# Substitutions in a nanobody against DndE

A tyrosine on a helix of DndE, a DNA sulfur modification protein from Pseudomonadales, was the landmark of this site: three residues from the starting nanobody's CDR3 loop met it.

Target sequence: MIDRIRLTATAKNQLITLKRKTGLQHYNSFCRHALCLSLANSSEIPPENLNFSGGLEIDWSTISGDTSSVLINLIYTAHKEQVISEEQLKTEITQHIHRGLSYLYNMSADEIIKKLERPLTH

Starting nanobody: QVQLQESGGGLVQAGGSLRLSCAASGIIDRFIAMAWYRQTPGKQRERIAIIADNGLTLYVDSVKGRFTISRDDAKNTMYLQMNSLIPEDTAVYYCNLLERSDKLYRLFWGRGTQVTVSS

Modelled complex:
């Protein structure tokens, strides 16, 4: 089972800024919507080695809540391979969250608040 | 290996209803989720609805309130009840099933069933 998601120092700073910019309090909500926002973009994420030094870790259960199986299905249907290991899936989740945080970070506060008020489906 | 077969498609007039079925055969280890997608020629597959192992259901806005996804666990069969159909619902409808076995996630797709809504 997927247990913890690691975030870079850059992503941690983006979360701090998102919290201050919007007045919203919960990193898990930012991460969950970041994941969905990244999944809505059909472009492949370029492979990169992420440096997690100075970052943070968040439980997958905290990010996903009761939507874990839905989110995994969405990630998997965006992927072309029929079979993915749990470790590869964790890597996909991590990459999507990081890309999605960059997208959220670049939005206005009003746009971010509007996105986070929507139901999980996009 | 899991195989999926959609059925229940066909021609229906606008305002009408159809019920699609997706029967899964084979051994399913840990069921994660099933979903309905649709595709028109020249376009990417569009997500419609998902039903998860915990019973959570999610819909895209364009079908919310008109379509209902459900699953019969005993029969390993998922359904899509489609009401108030409009011509824009015309597409090939695909189901998928995601399972977990031996720390691997496996996705299976059905072959699709055609739905045609005439005005």
């Amino acid at each position: 089972m997927i247990d913890r998601i690691r975030l870079t120092a850059t992503a941690k700073n983006q979360l701090i800024t998102l919290k201050r910019k919007t007045g919203l309090q919960h990193y898990n909500s930012f991460c969950r919507h970041a994941l969905c926002l990244s999944l809505a973009n059909s472009s492949e994420i370029p492979p990169e080695n992420l440096n997690f030094s100075g970052g943070l870790e968040i439980d997958w259960s905290t990010i996903s809540g009761d939507t874990s199986s839905v989110l995994i299905n969405l990630i998997y249907t965006a992927h072309k391979e029929q079979v993915i290991s749990e470790e590869q899936l964790k890597t996909e989740i991590t990459q999507h969250i990081h890309r999605g945080l960059s997208y959220l970070y670049n939005m206005s506060a009003d746009e971010i608040i509007k996105k986070l008020e929507r139901p999980l489906t996009h | 290996q899991v195989q999926l077969q959609e059925s229940g498609g066909g021609l229906v007039q606008a305002g009408g209803s159809l019920r699609l079925s997706c029967a899964a055969s084979g051994i399913i280890d840990r069921f994660i989720a099933m979903a309905w997608y649709r595709q028109t020629p020249g376009k990417q597959r569009e997500r419609i609805a998902i039903i998860a192992d915990n019973g959570l259901t999610l819909y895209v806005d364009s079908v919310k309130g008109r379509f209902t996804i459900s699953r019969d666990d005993a029969k390993n069969t998922m359904y899509l009840q489609m009401n108030s159909l409009i011509p824009e619902d015309t597409a090939v409808y695909y189901c998928n099933l995601l399972e977990r076995s031996d720390k691997l996630y496996r996705l299976f797709w059905g072959r699709g069933t055609q739905v045609t809504v005439s005005s």

All structures and outcomes here were computed, not measured, with each effect judged by comparing predicted interfaces. Numbering runs sequentially along each chain and follows no antibody scheme.

That tyrosine, target Y76, shared a helical surface with S69, V70, I72, N73, L74 and T77. The binder's CDR2 lay at one end, by target D66 and T67, while CDR3 ran along the target's Q82 to E86 stretch. Each mutant was made from the running best, initially the starting nanobody.

## A35Y

Binder A35, in CDR1, only grazed target N73. The predicted outcome of A35Y was a large loss of binding. The mutant could not be placed on the target with confidence, so there were no new contacts to read. A tyrosine ring probably needed more room than the methyl group had occupied.

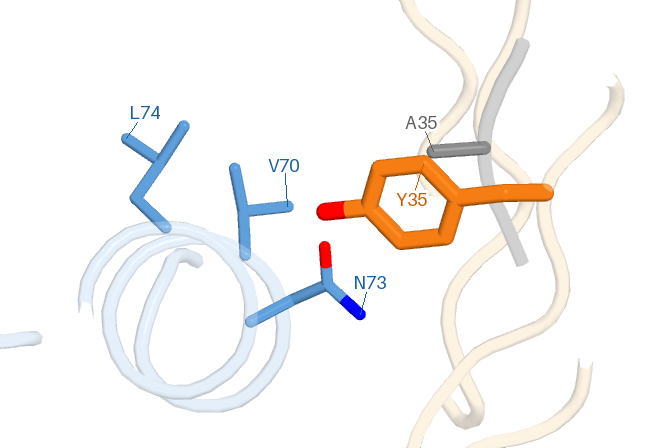
A35Y near target V70, N73 and L74, with the old side chain in gray, the new one in orange and target residues in blue. Throughout, dashed lines are the polar contacts of just the one model drawn; the text follows the consensus of the predictions, so the two can differ.

## D53Y/N54Y

In CDR2, binder D53 hydrogen-bonded to target S69, and binder N54 to the backbone of target D66. The D53Y/N54Y variant was predicted to bind far less avidly than the running best. No reliable complex emerged. Two bulky rings may have been unable to reproduce the bonds of the short polar side chains, though neither substitution could be blamed individually.

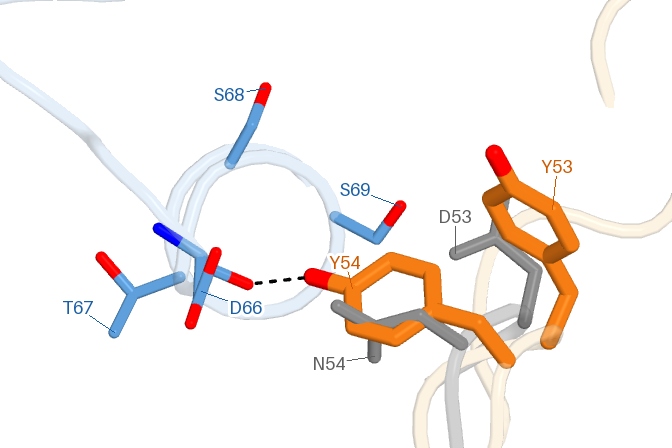
D53Y/N54Y with target D66, T67, S68 and S69.

## Y59D

Binder Y59, in CDR2, lightly brushed target T121. The Y59D change was neutral for predicted binding and was not kept. Aspartate made the same marginal contact. Exchanging a ring for a small acid to so little effect suggested that this side chain contributed little to the interface.

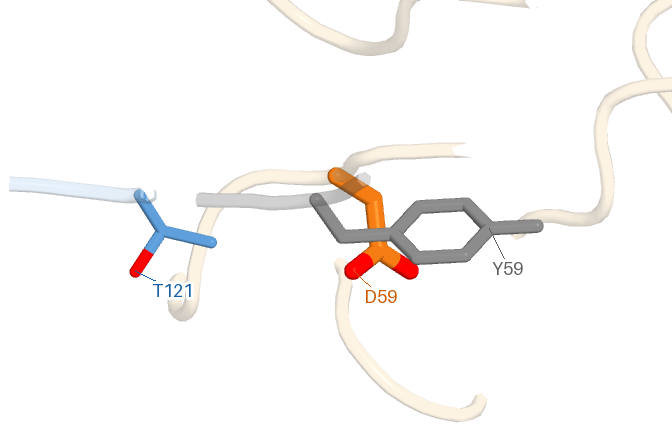
Y59D beside target T121.

## L107A

Binder L107, in CDR3, rested against target Y76 and T77 and shared a backbone hydrogen bond with target Q82. Against DndE, L107A was computed to be favorable, and the mutant became the running best.

Alanine still touched target Y76 and now hydrogen-bonded to it through the binder backbone, giving up target T77 and Q82. Elsewhere, binder R47 gained a hydrogen bond to target T77, and binder L58 traded target L120 for L74. Binder I50 left target V70, and binder D61 lost its salt bridge to target R118. The smaller side chain may have let the whole nanobody settle differently against the helix.

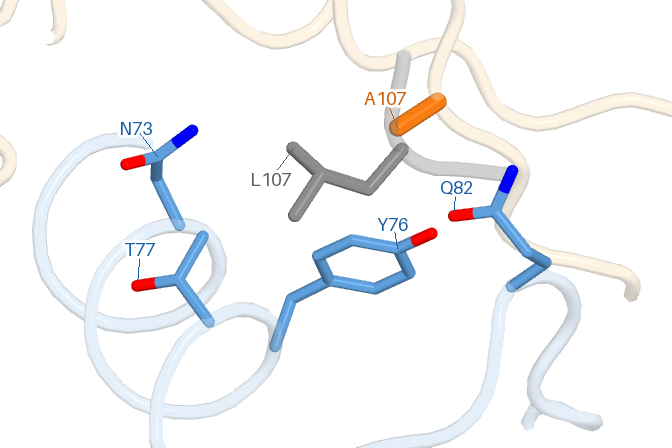
L107A with target N73, Y76, T77 and Q82.

## K103H/A107F

Binder K103 paired backbone to backbone with target E86, while binder A107 sat against target Y76. The modelled effect of K103H/A107F on binding was negative.

Histidine kept the backbone bond and added packing against target E86. Phenylalanine lay on target Y76 and restored the backbone bond to target Q82, while binder Y37 lost contact with target T77. This leucine-like arrangement fitted a preference for a small residue at binder position 107, although the histidine could also have been responsible.

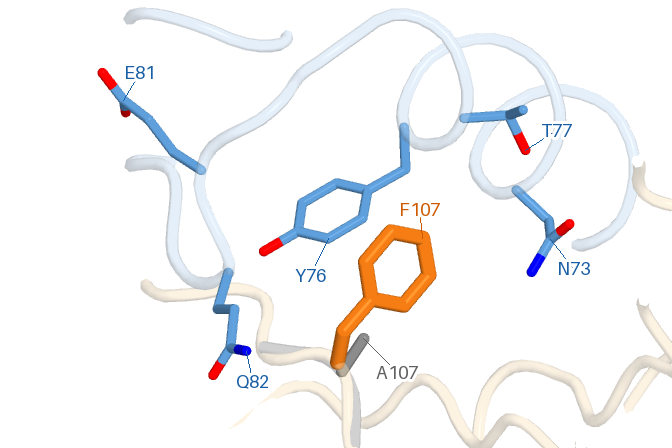
A107F with target N73, Y76, T77, E81 and Q82.

## L56V

Binder L56, in CDR2, lay against target T67 and V70. The predicted outcome of L56V was no real change in binding, so leucine stayed. Valine touched target D66 and V70, and binder I50 regained target V70. Either branched hydrophobic side chain appeared adequate here.

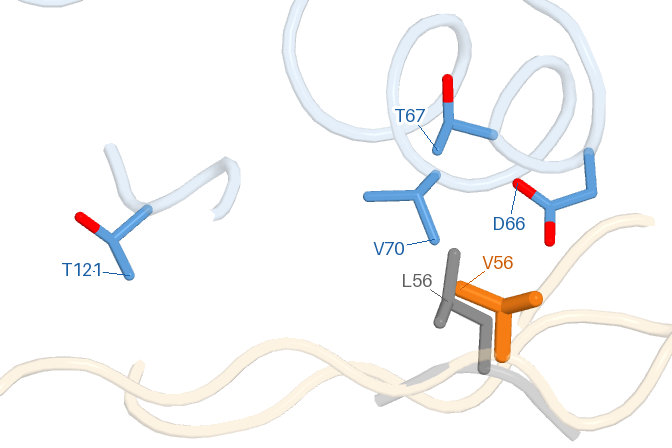
L56V with target D66, T67, V70 and T121.

## A35Y on the L107A background

With L107A in place, binder A35 still made only glancing contact with target N73. The A35Y variant was expected to bind much less avidly than the running best. Again there was no trustworthy placement, suggesting that the rearranged interface had opened no space for a ring.

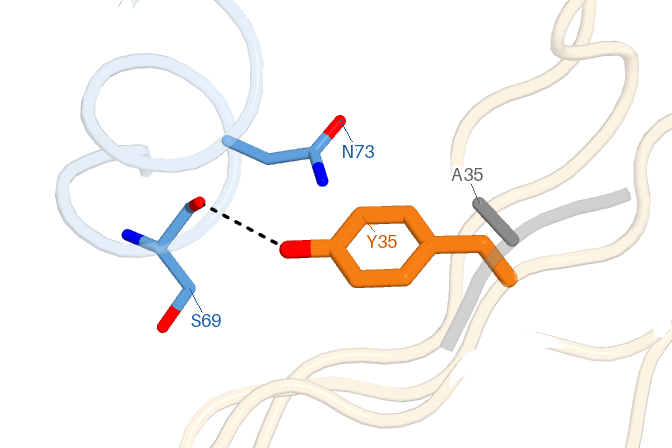
A35Y near target S69 and N73.

## Y105G

Binder Y105, in CDR3, nestled against target I72, E86 and L89, with its backbone bonded to that of target I84. The Y105G change hurt predicted binding severely, leaving no dependable complex. Glycine removed the ring that covered the hydrophobic patch, and its flexibility may also have loosened the backbone pairing.

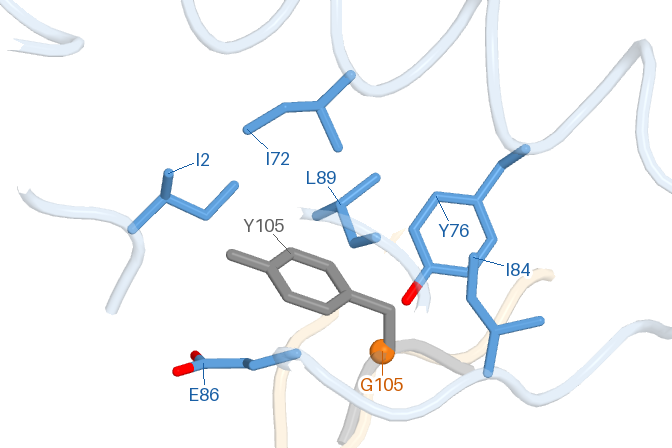
Y105G with target I2, I72, Y76, I84, E86 and L89.

## D53L/Y105L

Binder D53 supplied the hydrogen bond to target S69, and binder Y105 covered target I72, E86 and L89. For binding to DndE, D53L/Y105L was predicted to be unfavorable.

Binder L53 found no stable partner. Binder L105 packed against target I72, I84 and L89 and kept the backbone bond, but no longer touched target E86. Binder R47 gained a bond to the backbone of target N73, and binder I50 met target V70. Leucine thus seemed able to do part of the tyrosine's job. The loss could have come from the missing hydrogen bond, the missing ring or both.

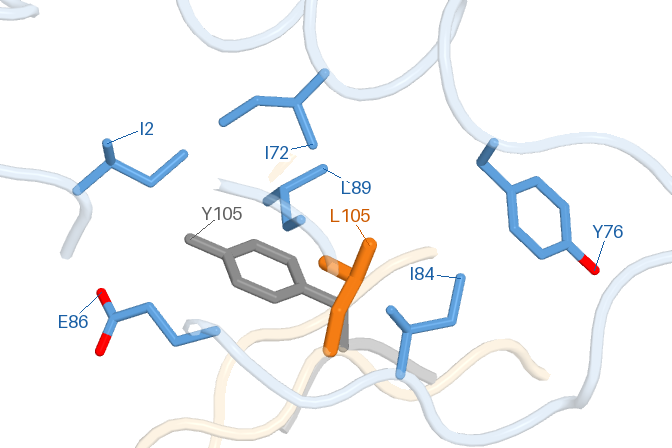
Y105L with target I2, I72, Y76, I84, E86 and L89.

## N54H

The amide of binder N54 hydrogen-bonded to the backbone of target D66. The computed effect of N54H on binding was strongly negative.

Histidine made no lasting contact. Binder R47 also lost its bond to target T77, and binder I50 shifted from target L74 to V70. Although histidine can form hydrogen bonds, its ring probably could not meet the target backbone at the distance and angle that asparagine did.

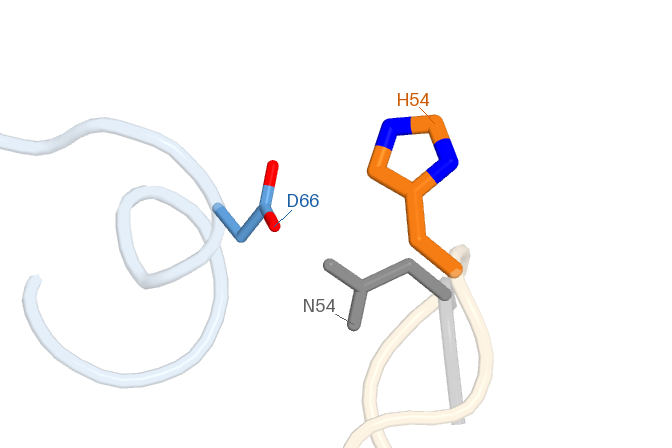
N54H beside target D66.

## R30M/T57Q

Binder R30, in CDR1, leaned on target M1, and binder T57, in CDR2, skimmed target T121. The predicted outcome of R30M/T57Q was a loss of binding.

Methionine scarcely reached target M1, and glutamine held no contact. Binder A33 came away from target N73, and binder I50 and L58 both left target L74, though the former gained target V70. Poorer packing along the helix may have been the cost, but it could not be assigned to either substitution.

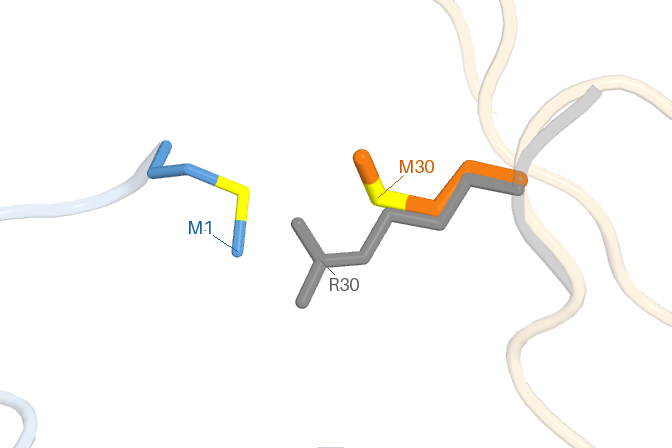
R30M beside target M1.

## Y105K

The ring of binder Y105 lay against the acidic target E86 as well as the nonpolar target I72 and L89. The Y105K variant was predicted to bind far less avidly than the running best. Its position on the target was uncertain. Any attraction to the glutamate apparently failed to repay losing the ring and bringing a charge to a hydrophobic patch.

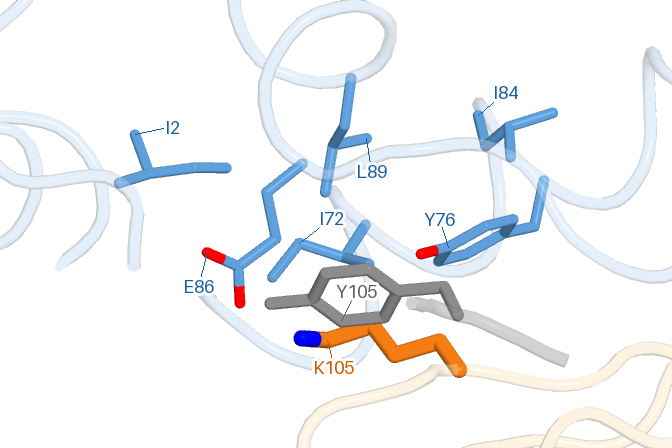
Y105K with target I2, I72, Y76, I84, E86 and L89.

## Y105D

Aspartate next replaced binder Y105, over the same target I72, E86 and L89. The Y105D change greatly hurt modelled binding, and no convincing complex formed. A short carboxylate would cover little nonpolar surface and might repel target E86. The failure of both charges pointed to a need for hydrophobic bulk.

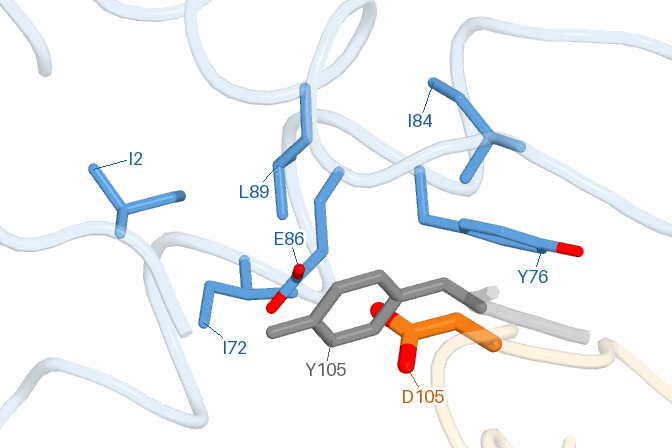
Y105D with target I2, I72, Y76, I84, E86 and L89.

## R30Y

Binder R30 packed against M1, the target's first residue. R30Y was predicted to have no real effect on binding to DndE and was not carried forward. Tyrosine made no persistent contact, which suggested that touching target M1 was dispensable.

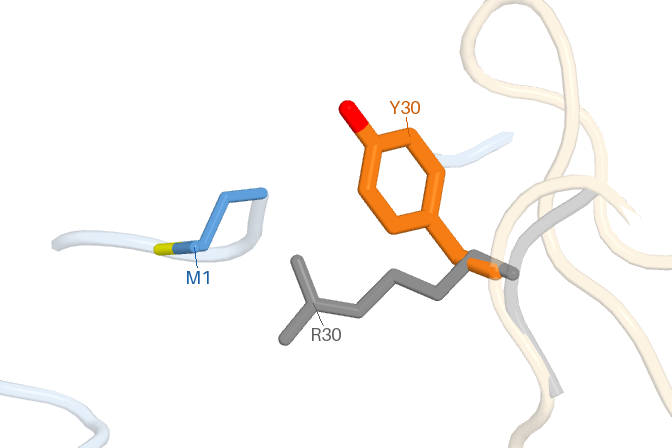
R30Y beside target M1.

## S101K

Binder S101, in CDR3, had no regular partner on the target. The predicted effect of S101K on binding was positive, and it joined L107A in the running best.

Lysine had no regular partner either. Binder I50 regained target V70, while binder Y37 lost target T77. These contacts did not explain the gain; an influence on loop shape or overall charge was possible.

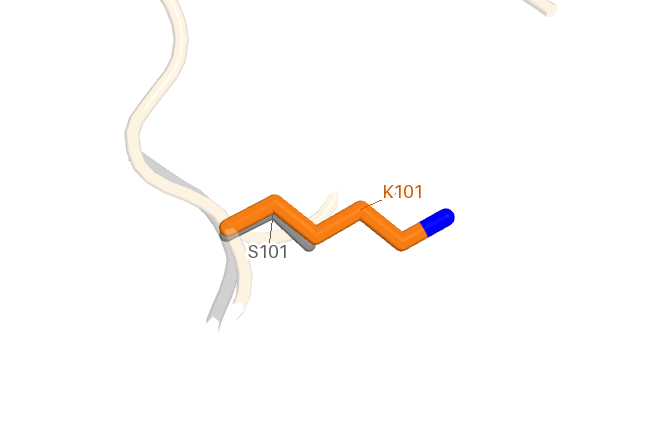
S101K, with no target residue close enough to be drawn.

## I32M/L98F

Binder I32, in CDR1, touched target S69, and binder L98, in CDR3, sat on target I72, N73 and Y76. The computed outcome of I32M/L98F was a gain in binding, and both substitutions were carried forward.

Methionine reached target I72 as well as S69, while phenylalanine kept the leucine's partners. New hydrogen bonds joined binder R47 to target N73 and binder Y105 to target E86. Binder A33, L56 and L58 lost contact with target N73, V70 and H122, respectively. The longer chain and broader ring may have covered the helix more snugly, but this mutant could not separate their contributions.

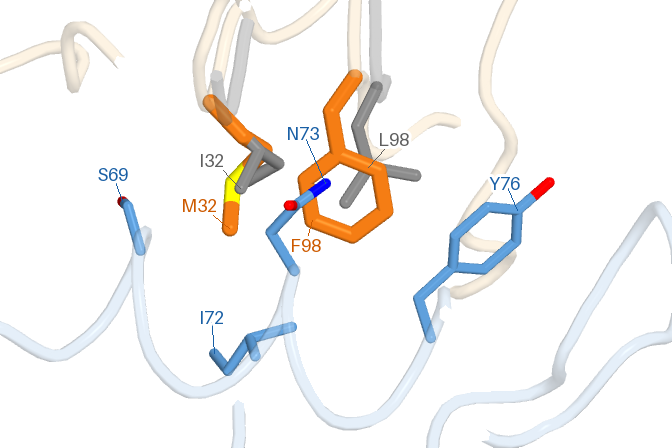
I32M/L98F with target S69, I72, N73 and Y76.

## F98L

Binder F98, lying on target I72, N73 and Y76, was returned to leucine while binder M32 stayed. The F98L variant was expected to bind far less avidly than the running best.

Leucine touched the same residues. Binder R47 moved its hydrogen bond from target N73 to T77 and picked up target L74, binder Y37 regained target T77, and binder Y105 lost its packing against target I84. The ring therefore mattered, at least alongside binder M32, probably because it filled the space better and offered an aromatic surface to target Y76. Whether the methionine itself helped remained unresolved.

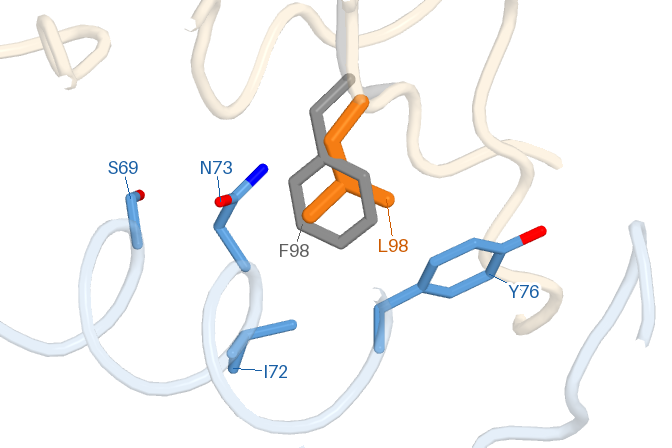
F98L with target S69, I72, N73 and Y76.

## The final design and what DndE favored

The overall best was I32M/L98F/S101K/L107A, which had a confidently modelled interface and was predicted to bind far better than the starting nanobody.

Final sequence: QVQLQESGGGLVQAGGSLRLSCAASGIIDRFMAMAWYRQTPGKQRERIAIIADNGLTLYVDSVKGRFTISRDDAKNTMYLQMNSLIPEDTAVYYCNLFERKDKLYRAFWGRGTQVTVSS

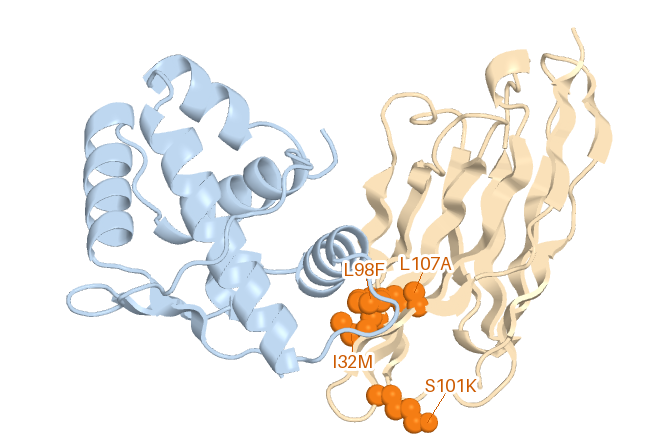
The whole final complex, with the target in pale blue, the binder in pale orange and the side chains that differ from the start as orange spheres.

The predictions favored a binder that covered target I72, Y76, I84 and L89 with two aromatic side chains, F98 and Y105, while pairing its CDR3 backbone with target I84 and E86. They preferred alanine to leucine at binder position 107 and, for unclear reasons, lysine to serine at 101. At the other end of the site they favored short polar residues: binder N54 for the backbone of target D66 and, less certainly because it was never changed alone, binder D53 for target S69.

Binder positions 30, 56 and 59 tolerated the single substitutions tried, without benefit. The predictions argued against tyrosine at binder position 35, a ring at 54, leucine at 98 alongside M32, and glycine or either charge at 105.